How can a small protein hold a surface that is greasy and positively charged at once? This site sets that problem: arginine and lysine side chains stand beside small patches of leucine, alanine and proline, and loops expose backbone groups able to form hydrogen bonds. A binder has to cover the greasy parts, live with the charge and satisfy the polar groups.

The target is a GntR-family transcriptional regulator from Oscillospiraceae, possibly one domain of it: MMISIDLTDRRPIYEQLKENVIRLAMLGVLAPDEQLPSVRTLAKQLAVNPNTVQKAYQDLEHEGFIYSAPGRGSFISAGMSESKRLKEEARESLQKACIQCRLVNINREEAAEILSAAYQEKLEK

The starting binder is a three-helix minibinder of 65 residues: MSEEDRELYEAAKKLLEKYVPDATEEQERAFYEFAKGEDDNPGGDPDESGRRMRELIYRARERNR

Predicted structure:
């Protein structure tokens, strides 16, 4: 199954679900207007409380990553890879990582090598 | 057991086996009963549900050590 959780990750399960759906949509695994599993179906597939999935879907809808059609379910919104919000969050995360590198004395040359390696990695589902 | 309950049992078993590969049949059943209780109470607090799930896995690993 494409949507998954990792219990070794200490973040709340609904955060993981939200990020997993966003990532699959950005990679094109979940296409725009593709229907997501119902809350109950996904909760059974993942063995988690339905309210956990419902919270993830509510957050995704609030943030514009999915939309609901009454009586028809929840669907992937278009244009996620072009989201200004996702780009800004990525920029902030990179800056924080760079500051952390400086704090532990990873110099600019090594940081650049790490950046180059990251851009060479195949994006995984 | 209904088809929905069988599906839940198989999902719970698969999830438990990922973290407790030596899980006993008793541990599988206990984890399924937890998952069933969560399914029967779908308005549960997501943070508490996650904590309880992780605790069950931790206890199973400790018992099998």
């Amino acid at each position: 199954m494409m949507i998954s959780i990792d219990l070794t990750d200490r973040r709340p399960i609904y955060e993981q679900l939200k990020e997993n759906v966003i990532r699959l949509a950005m990679l094109g695994v979940l296409a725009p207007d593709e229907q997501l599993p119902s809350v109950r179906t996904l909760a059974k597939q993942l063995a988690v409380n339905p309210n956990t999935v419902q919270k993830a879907y509510q957050d995704l809808e609030h943030e514009g990553f999915i939309y609901s059609a009454p009586g028809r379910g929840s669907f992937i919104s278009a244009g996620m890879s072009e989201s200004k919000r996702l780009k800004e969050e990525a920029r902030e995360s990179l800056q924080k990582a760079c500051i952390q590198c400086r704090l532990v004395n990873i110099n600019r040359e090594e940081a650049a090598e790490i950046l180059s390696a990251a851009y060479q990695e195949k994006l995984e589902k | 057991m209904s088809e929905e309950d069988r599906e839940l049992y198989e999902a719970a078993k698969k999830l438990l086996e990922k973290y407790v590969p030596d899980a006993t049949e008793e541990q599988e059943r206990a984890f399924y009963e937890f998952a069933k209780g969560e399914d029967d109470n779908p308005g549960g607090d997501p943070d508490e549900s996650g904590r309880r799930m992780r605790e069950l896995i931790y206890r199973a690993r400790e018992r099998n050590r």

Every structure and every binding outcome below is computed, not measured. At each step, "the parent" is the best design so far, beginning with the starting binder. Edits carry forward only when the variant is predicted to bind better than its parent.

What happens to binding in the variant with L8W, Y19F, P42L and D47W?

Prediction: It likely goes down, by a large margin. In the parent, the binder's Leu8 and Tyr19 lie on the first helix. Leu8 rests against the target's Lys44, while the Tyr19 side chain hydrogen-bonds to the backbone of the target's Leu7. Pro42, in a loop, covers the target's Pro50, and Asp47, on the third helix, hydrogen-bonds to the target's Tyr14. The variant has no reliable modelled position, so its new contacts can't be read. Phenylalanine has no hydroxyl, so the Tyr19 hydrogen bond is probably lost, but four edits came together and none can be blamed alone. The parent stays.

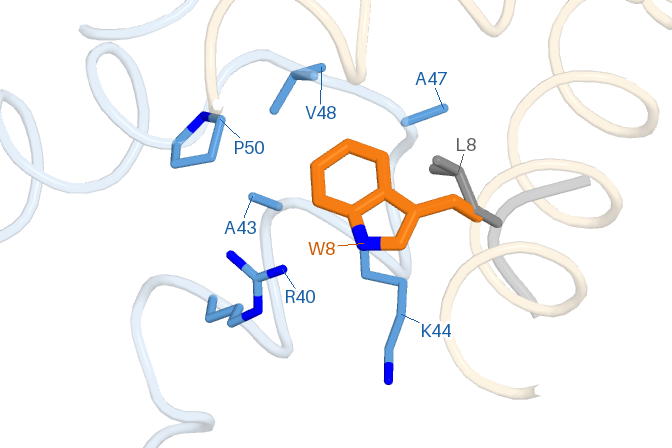
L8W, with the old side chain in gray, the new one in orange and target residues, including Arg40, Lys44 and Ala47, in blue. Here and below, any dashes link polar atoms that lie close in one sampled model; the text goes by what most predictions agree on, which may be fewer bonds.

Tell me whether the variant with L15I, Y19V, A35V and P46L gains or loses affinity for the target.

Prediction: It loses affinity, and heavily. The parent's Leu15, on the first helix, touches the target's Ile5 and Leu7. Pro46, on the third, covers the target's Tyr14 and Thr52, and Ala35, on the second, only grazes the target's Ala47. Once again the model is too uncertain to show what replaces these contacts. Valine is smaller than tyrosine and cannot hydrogen-bond through its side chain, which may contribute, though the edits are not separated. The parent is unchanged.

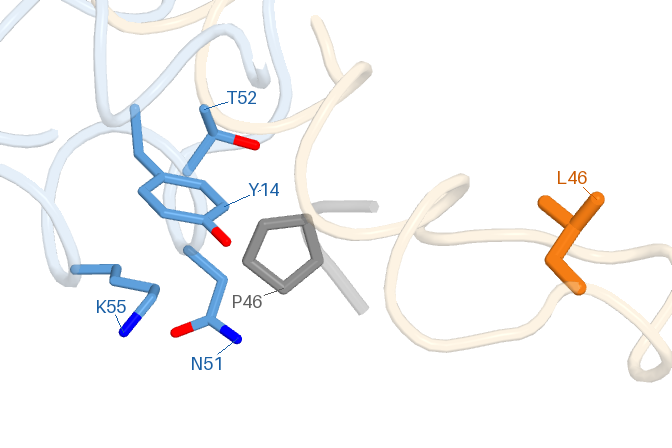
P46L, laid onto the earlier design's pose, beside the target's Tyr14, Asn51, Thr52 and Lys55.

Is the variant with E4K, D47E, G50N and R54H predicted to bind the target more strongly?

Prediction: No, it appears to bind far more weakly. In the parent, Glu4, near the start of the first helix, forms a salt bridge with the target's Arg40 and lies along the target's Lys44. On the third helix, the Arg54 side chain hydrogen-bonds to the backbone of the target's Leu7, Asp9 and Arg11, and Gly50 sits close to the target's Ile13. No dependable placement emerges for the variant. Lysine at position 4 sets positive charge against positive charge, a plausible part of the loss. The parent stays.

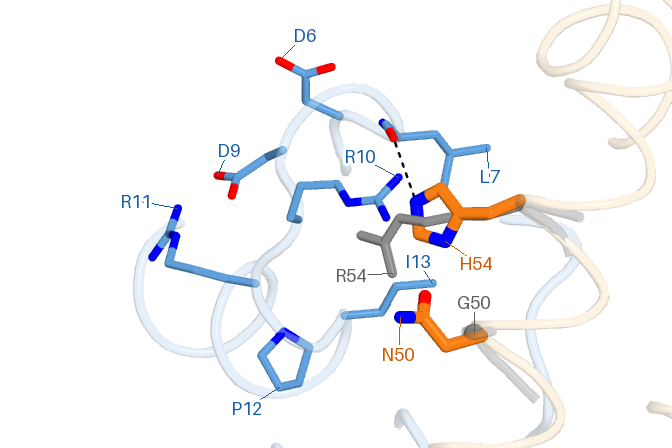
R54H and G50N beside target residues including Leu7, Asp9, Arg11 and Ile13.

What happens to binding in the variant with D39Y and M53Q?

Prediction: It likely goes up. The parent's Asp39, on the second helix, forms salt bridges with the target's Arg40 and Lys44. Tyr39 gives those up, but lies across both residues and the target's Pro50, and its backbone hydrogen-bonds to Arg40. On the third helix, Met53 touches the target's Leu7 and Val48; Gln53 keeps Leu7 and adds a side-chain hydrogen bond to the backbone of the target's Ala47. The binder's Glu7 also gains a salt bridge with Lys44, while Glu38 and Asn41 lose hydrogen bonds to the target's Asn49. An aromatic ring can cover long basic side chains as well as proline, which may help, but the two edits are not isolated. Both carry forward into the new parent.

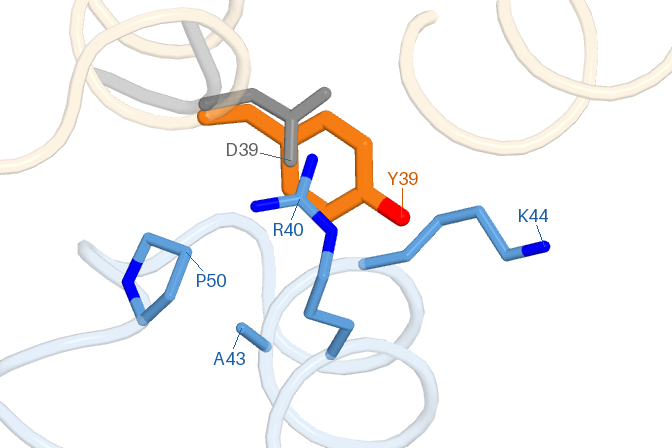
D39Y beside the target's Arg40, Ala43, Lys44 and Pro50.

Tell me whether the variant with A12L, Y19S, Y39D and R54K gains or loses affinity for the target.

Prediction: It loses affinity, by a wide margin. Y39D restores the starting aspartate, removing the ring that covers the target's Arg40, Lys44 and Pro50. Tyr19 and Arg54 both reach the loop around the target's Leu7, and Ala12, on the first helix, only skims the target's Ala47. The variant's own contacts remain unresolved. Serine is much smaller than tyrosine, so it probably covers less of Leu7 and Thr8, but this step cannot single out one edit. The parent stays.

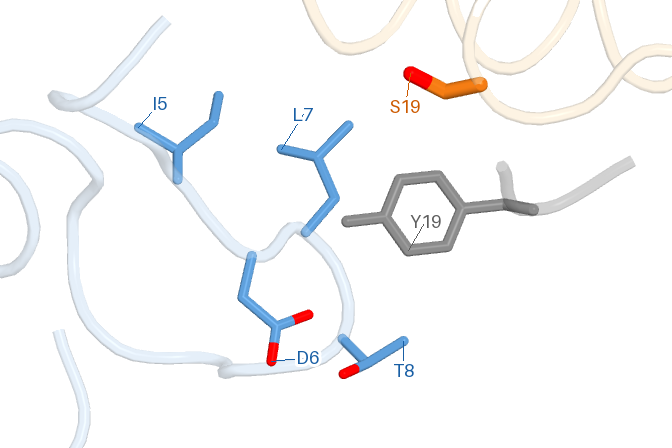
Y19S, laid onto the earlier design's pose, beside the target's Ile5, Asp6, Leu7 and Thr8.

Is the variant with L8I, Y19V, Q53E and R54A predicted to bind the target more strongly?

Prediction: No, it appears to bind much more weakly. The parent's Leu8 now touches the target's Ala47 as well as Lys44. Tyr19, Gln53 and Arg54 all send side-chain hydrogen bonds to the target's backbone. The model doesn't commit to a position for the variant. Alanine has no polar side-chain group, so Arg54's hydrogen bonds cannot be kept; that likely hurts, alongside whatever the other three edits do. The parent is unchanged.

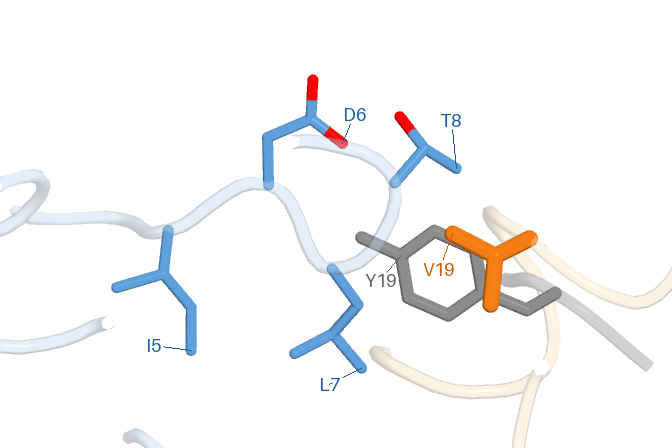
Y19V beside the target's Ile5, Asp6, Leu7 and Thr8.

What happens to binding in the variant with A35L and Y39I?

Prediction: It likely goes down, by a large margin. This time the contacts are readable. Leu35 now presses on the target's Ala47, which Ala35 only grazed. Ile39 keeps the backbone hydrogen bond to the target's Arg40 and the contacts with Lys44 and Pro50, but no longer covers Arg40's side chain. Glu4 gains salt bridges with Arg40 and Lys44, while Glu7 and Leu8 each lose a contact. Losing the aromatic ring may matter, yet these modest changes don't account for so large a drop. The parent stays.

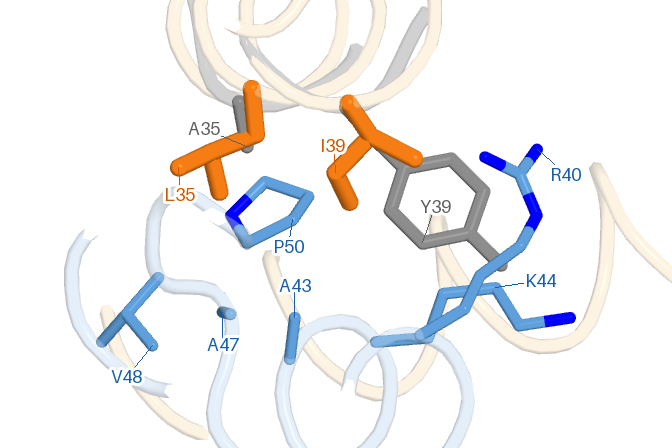
Y39I and A35L beside target residues including Arg40, Lys44, Ala47 and Pro50.

Tell me whether the variant with L15M, E26A, P46I and I57V gains or loses affinity for the target.

Prediction: It gains affinity. Leu15 touches only the target's Leu7 in this parent; Met15 reaches Ile5, Leu7 and Leu46. Pro46 covers the target's Asn51 and Thr52, and Ile46 adds Tyr14 and Lys55. Val57, on the third helix, loses most of Ile57's hold on Leu7, and residue 26 has no steady target contact either way. The wider greasy contact at 15 and 46 is a likely source of the gain, though the edits are not tested apart. All four carry forward.

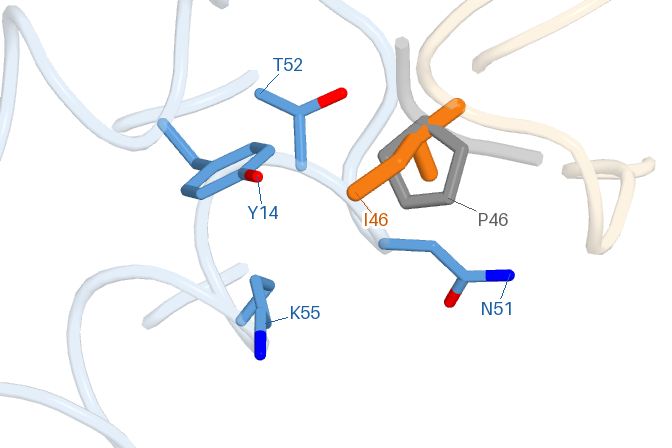
P46I beside the target's Tyr14, Asn51, Thr52 and Lys55.

Is the variant with A11H, M15Y, P42Y and I46D predicted to bind the target more strongly?

Prediction: No, it appears to bind far more weakly. The parent's Ala11, on the first helix, sits against the target's Gln45; Met15 and Ile46 make the broad contacts just described, and Pro42 touches the target's Pro50 and Asn51. The variant's placement cannot be trusted. Aspartate is charged and smaller than isoleucine, so it probably gives up greasy contact at 46, but three other edits share the result. The parent stays.

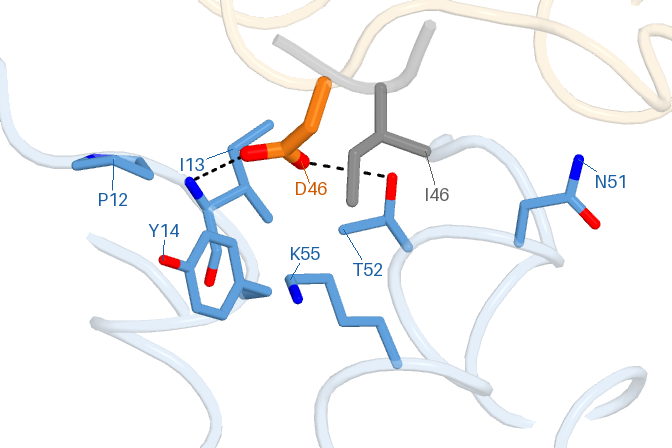
I46D beside target residues including Tyr14, Asn51, Thr52 and Lys55.

What happens to binding in the variant with A11W, M15W, F31V and S49N?

Prediction: It likely goes down, and steeply. Ala11 and Met15 lie directly over the target in the parent, whereas Phe31, on the second helix, and Ser49, on the third, only brush the target's Leu7 and Asn49. No clear binding position is modelled for the variant. Tryptophan is far bulkier than alanine, so crowding at position 11 is a reasonable suspicion, not a demonstrated cause. The parent is unchanged.

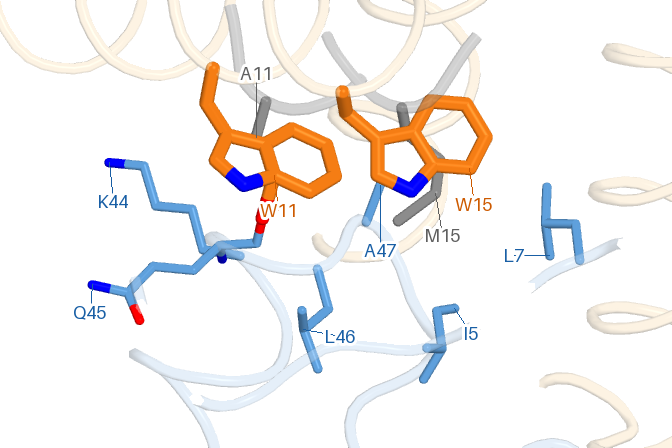
A11W and M15W beside target residues including Leu7, Gln45 and Leu46.

Tell me whether the variant with M15I, Y39W, P42R and R54K gains or loses affinity for the target.

Prediction: It loses affinity, by a large amount. In the parent, Tyr39 covers the target's Arg40, Ala43, Lys44 and Pro50, and Arg54 rests against Leu7 and Arg10. The replacement contacts are not resolved. Y39W keeps an aromatic ring and R54K keeps a positive charge, so neither change is drastic in kind. P42R adds positive charge to a site already rich in it, which may count against the variant. The parent stays.

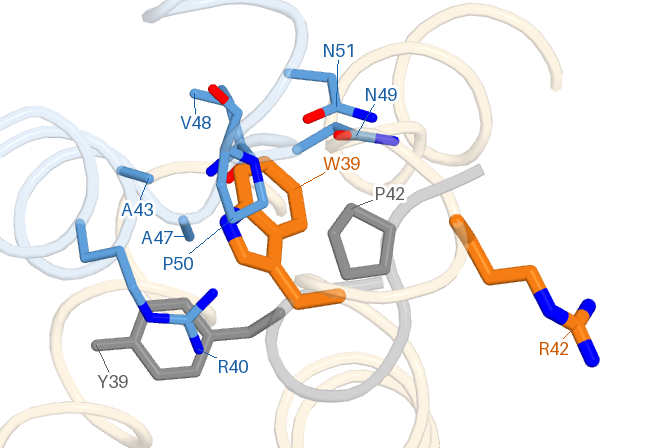
Y39W and P42R, laid onto the earlier design's pose, beside target residues including Arg40, Pro50 and Asn51.

Is the variant with M15F and R54S predicted to bind the target more strongly?

Prediction: No, it appears to bind more weakly. Phe15 keeps the target's Ile5 and Leu7 but drops Leu46. Ser54 only grazes Leu7 and no longer meets Arg10. Val57 gains contact with Leu7, while Tyr19, Ala35 and Tyr39 each lose a neighbor. Serine is much shorter than arginine, so reduced cover at 54 probably contributes, together with the change at 15. The parent is unchanged.

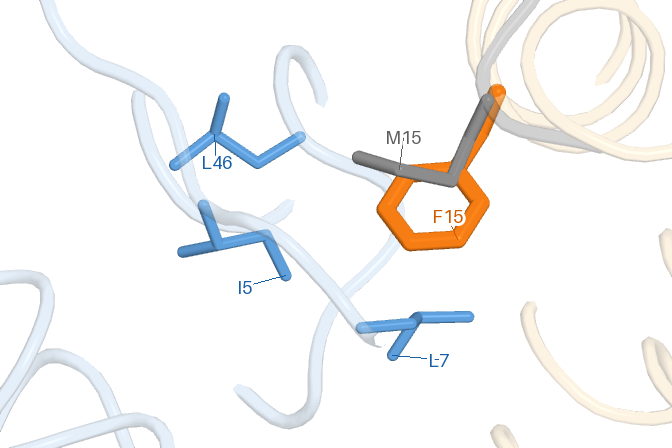
M15F beside the target's Ile5, Leu7 and Leu46.

What happens to binding in the variant with L8I and G50A?

Prediction: It likely stays put. Ile8 keeps the target's Lys44 but gives up Ala47, and Ala50 makes firmer contact with Ile13 than glycine did. Glu4 gains a salt bridge with Lys44 and Ser49 a hydrogen bond to Asn49, while Met15 loses Leu46 and Tyr39 loses Ala43 and Pro50. Leucine and isoleucine are similar in size and greasiness, which fits the small effect. With no gain, the parent stays.

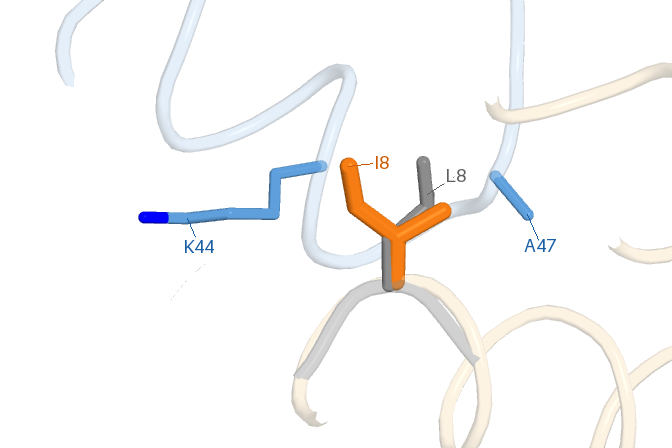
L8I beside the target's Lys44 and Ala47.

Tell me whether the variant with A11G, E28I, D40E and L56I gains or loses affinity for the target.

Prediction: Neither; affinity is about unchanged. Gly11 only skims the target's Lys44, Gln45 and Ala47, where Ala11 sat firmly against Gln45. Residues 28, 40 and 56 have no steady target contact before or after. Elsewhere, Phe31 gains Ala47 and Gln53 a hydrogen bond to the backbone of Leu46, while Leu8 loses Ala47. Alanine's side chain is tiny, so removing it probably costs little. The parent stays.

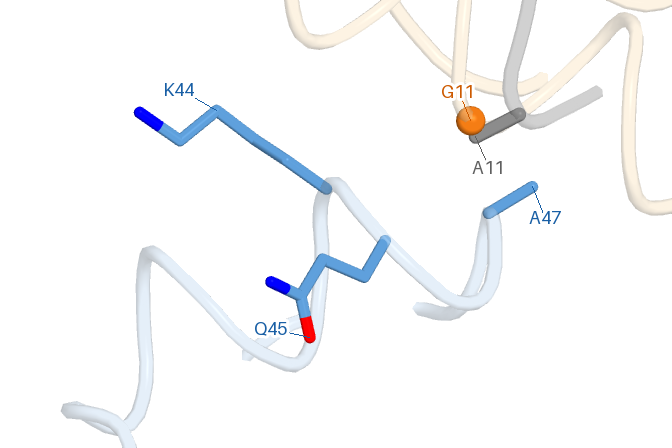
A11G beside the target's Lys44, Gln45 and Ala47.

Is the variant with L8D, P42K, R54M and V57A predicted to bind the target more strongly?

Prediction: No, it appears to bind far more weakly. The parent's Leu8 touches Lys44 and Ala47, Pro42 covers Pro50 and Asn51, Arg54 lies on Leu7 and Arg10, and Val57 grazes Leu7. The variant's position is too uncertain to interpret. Asp8 could in principle attract Lys44, but it sacrifices leucine's greasy surface, a possible part of the loss. The parent is unchanged.

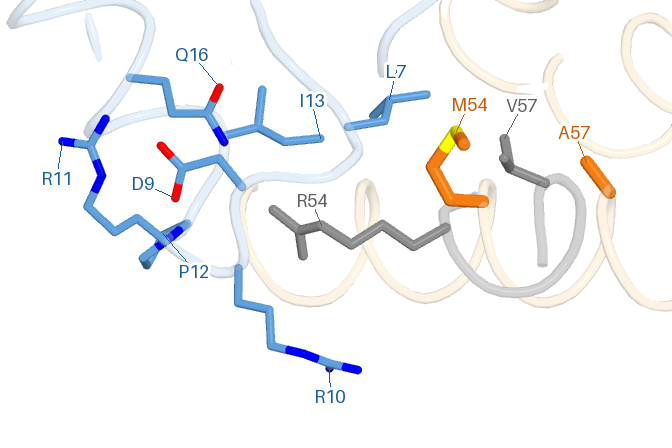
R54M and V57A, laid onto the earlier design's pose, beside target residues including Leu7, Arg10 and Ile13.

What happens to binding in the variant with A11G and G50A?

Prediction: It likely stays about where it is. Gly11 again loosens the contact with the target's Gln45, and Ala50 again gains Ile13. Glu7 loses its contact along Lys44's side chain, and Leu8 loses Ala47. Both edits swap one very small residue for another, which suits a small effect. The parent stays.

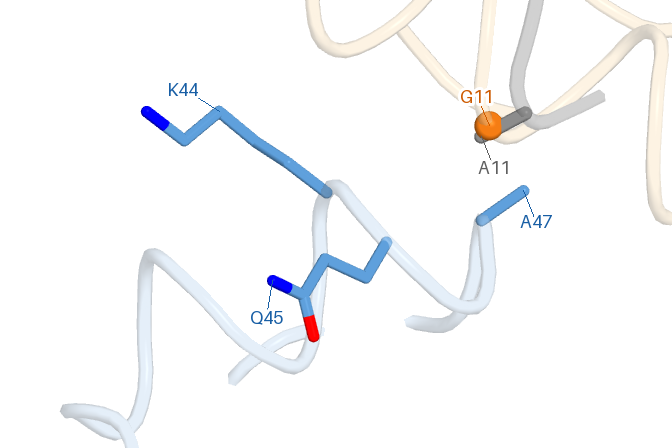
A11G beside the target's Lys44, Gln45 and Ala47.

Tell me whether the variant with L8I and A11G gains or loses affinity for the target.

Prediction: Neither; affinity is about the same. Ile8 holds Lys44 without Ala47, and Gly11 merely skims its neighbors. Glu4 gains a salt bridge with Lys44, and Phe31 gains Ala47, while Tyr39 loses its backbone hydrogen bond to Arg40 and its contact with Ala43. These gains and losses may roughly cancel. The parent stays.

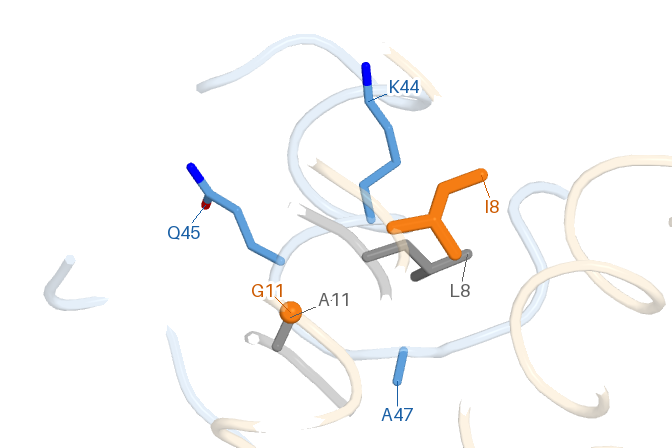
A11G and L8I beside the target's Lys44, Gln45 and Ala47.

The best design overall is therefore the parent set by L15M, E26A, P46I and I57V, which also carries D39Y and M53Q. It is predicted to bind far better than the starting binder: MSEEDRELYEAAKKMLEKYVPDATEAQERAFYEFAKGEYDNPGGDIDESGRRQRELVYRARERNR

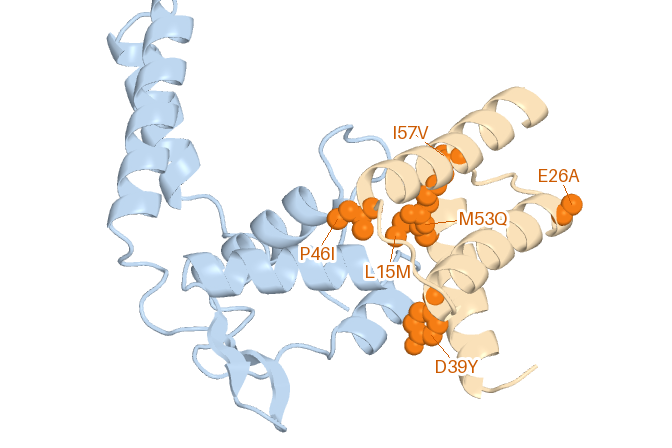
The whole final complex, with the target in pale blue, the binder in pale orange and the side chains that differ from the start as orange spheres.

What does this target want from a binder? The predictions favor a greasy first helix with acidic residues near its start: Glu4 and Glu7 beside the target's Lys44, leucine or isoleucine at 8, something as small as alanine or glycine at 11, and methionine at 15, reaching Ile5, Leu7 and Leu46. They favor keeping Tyr19, which both covers Leu7 and hydrogen-bonds to its backbone; every set that replaces it falls sharply.

On the second helix, they favor tyrosine at 39, across Arg40, Lys44 and Pro50. In the following loop, they favor proline at 42. On the third helix, they favor isoleucine at 46, glutamine at 53 and arginine at 54, with glycine or alanine at 50.

The predictions count against sets that put bulk at 11, aspartate at 8 or 46, or added positive charge at 4 or 42. They also count against every set that replaces Arg54, even with lysine. These lessons stay tentative, because each step combines edits and no single change is tested alone.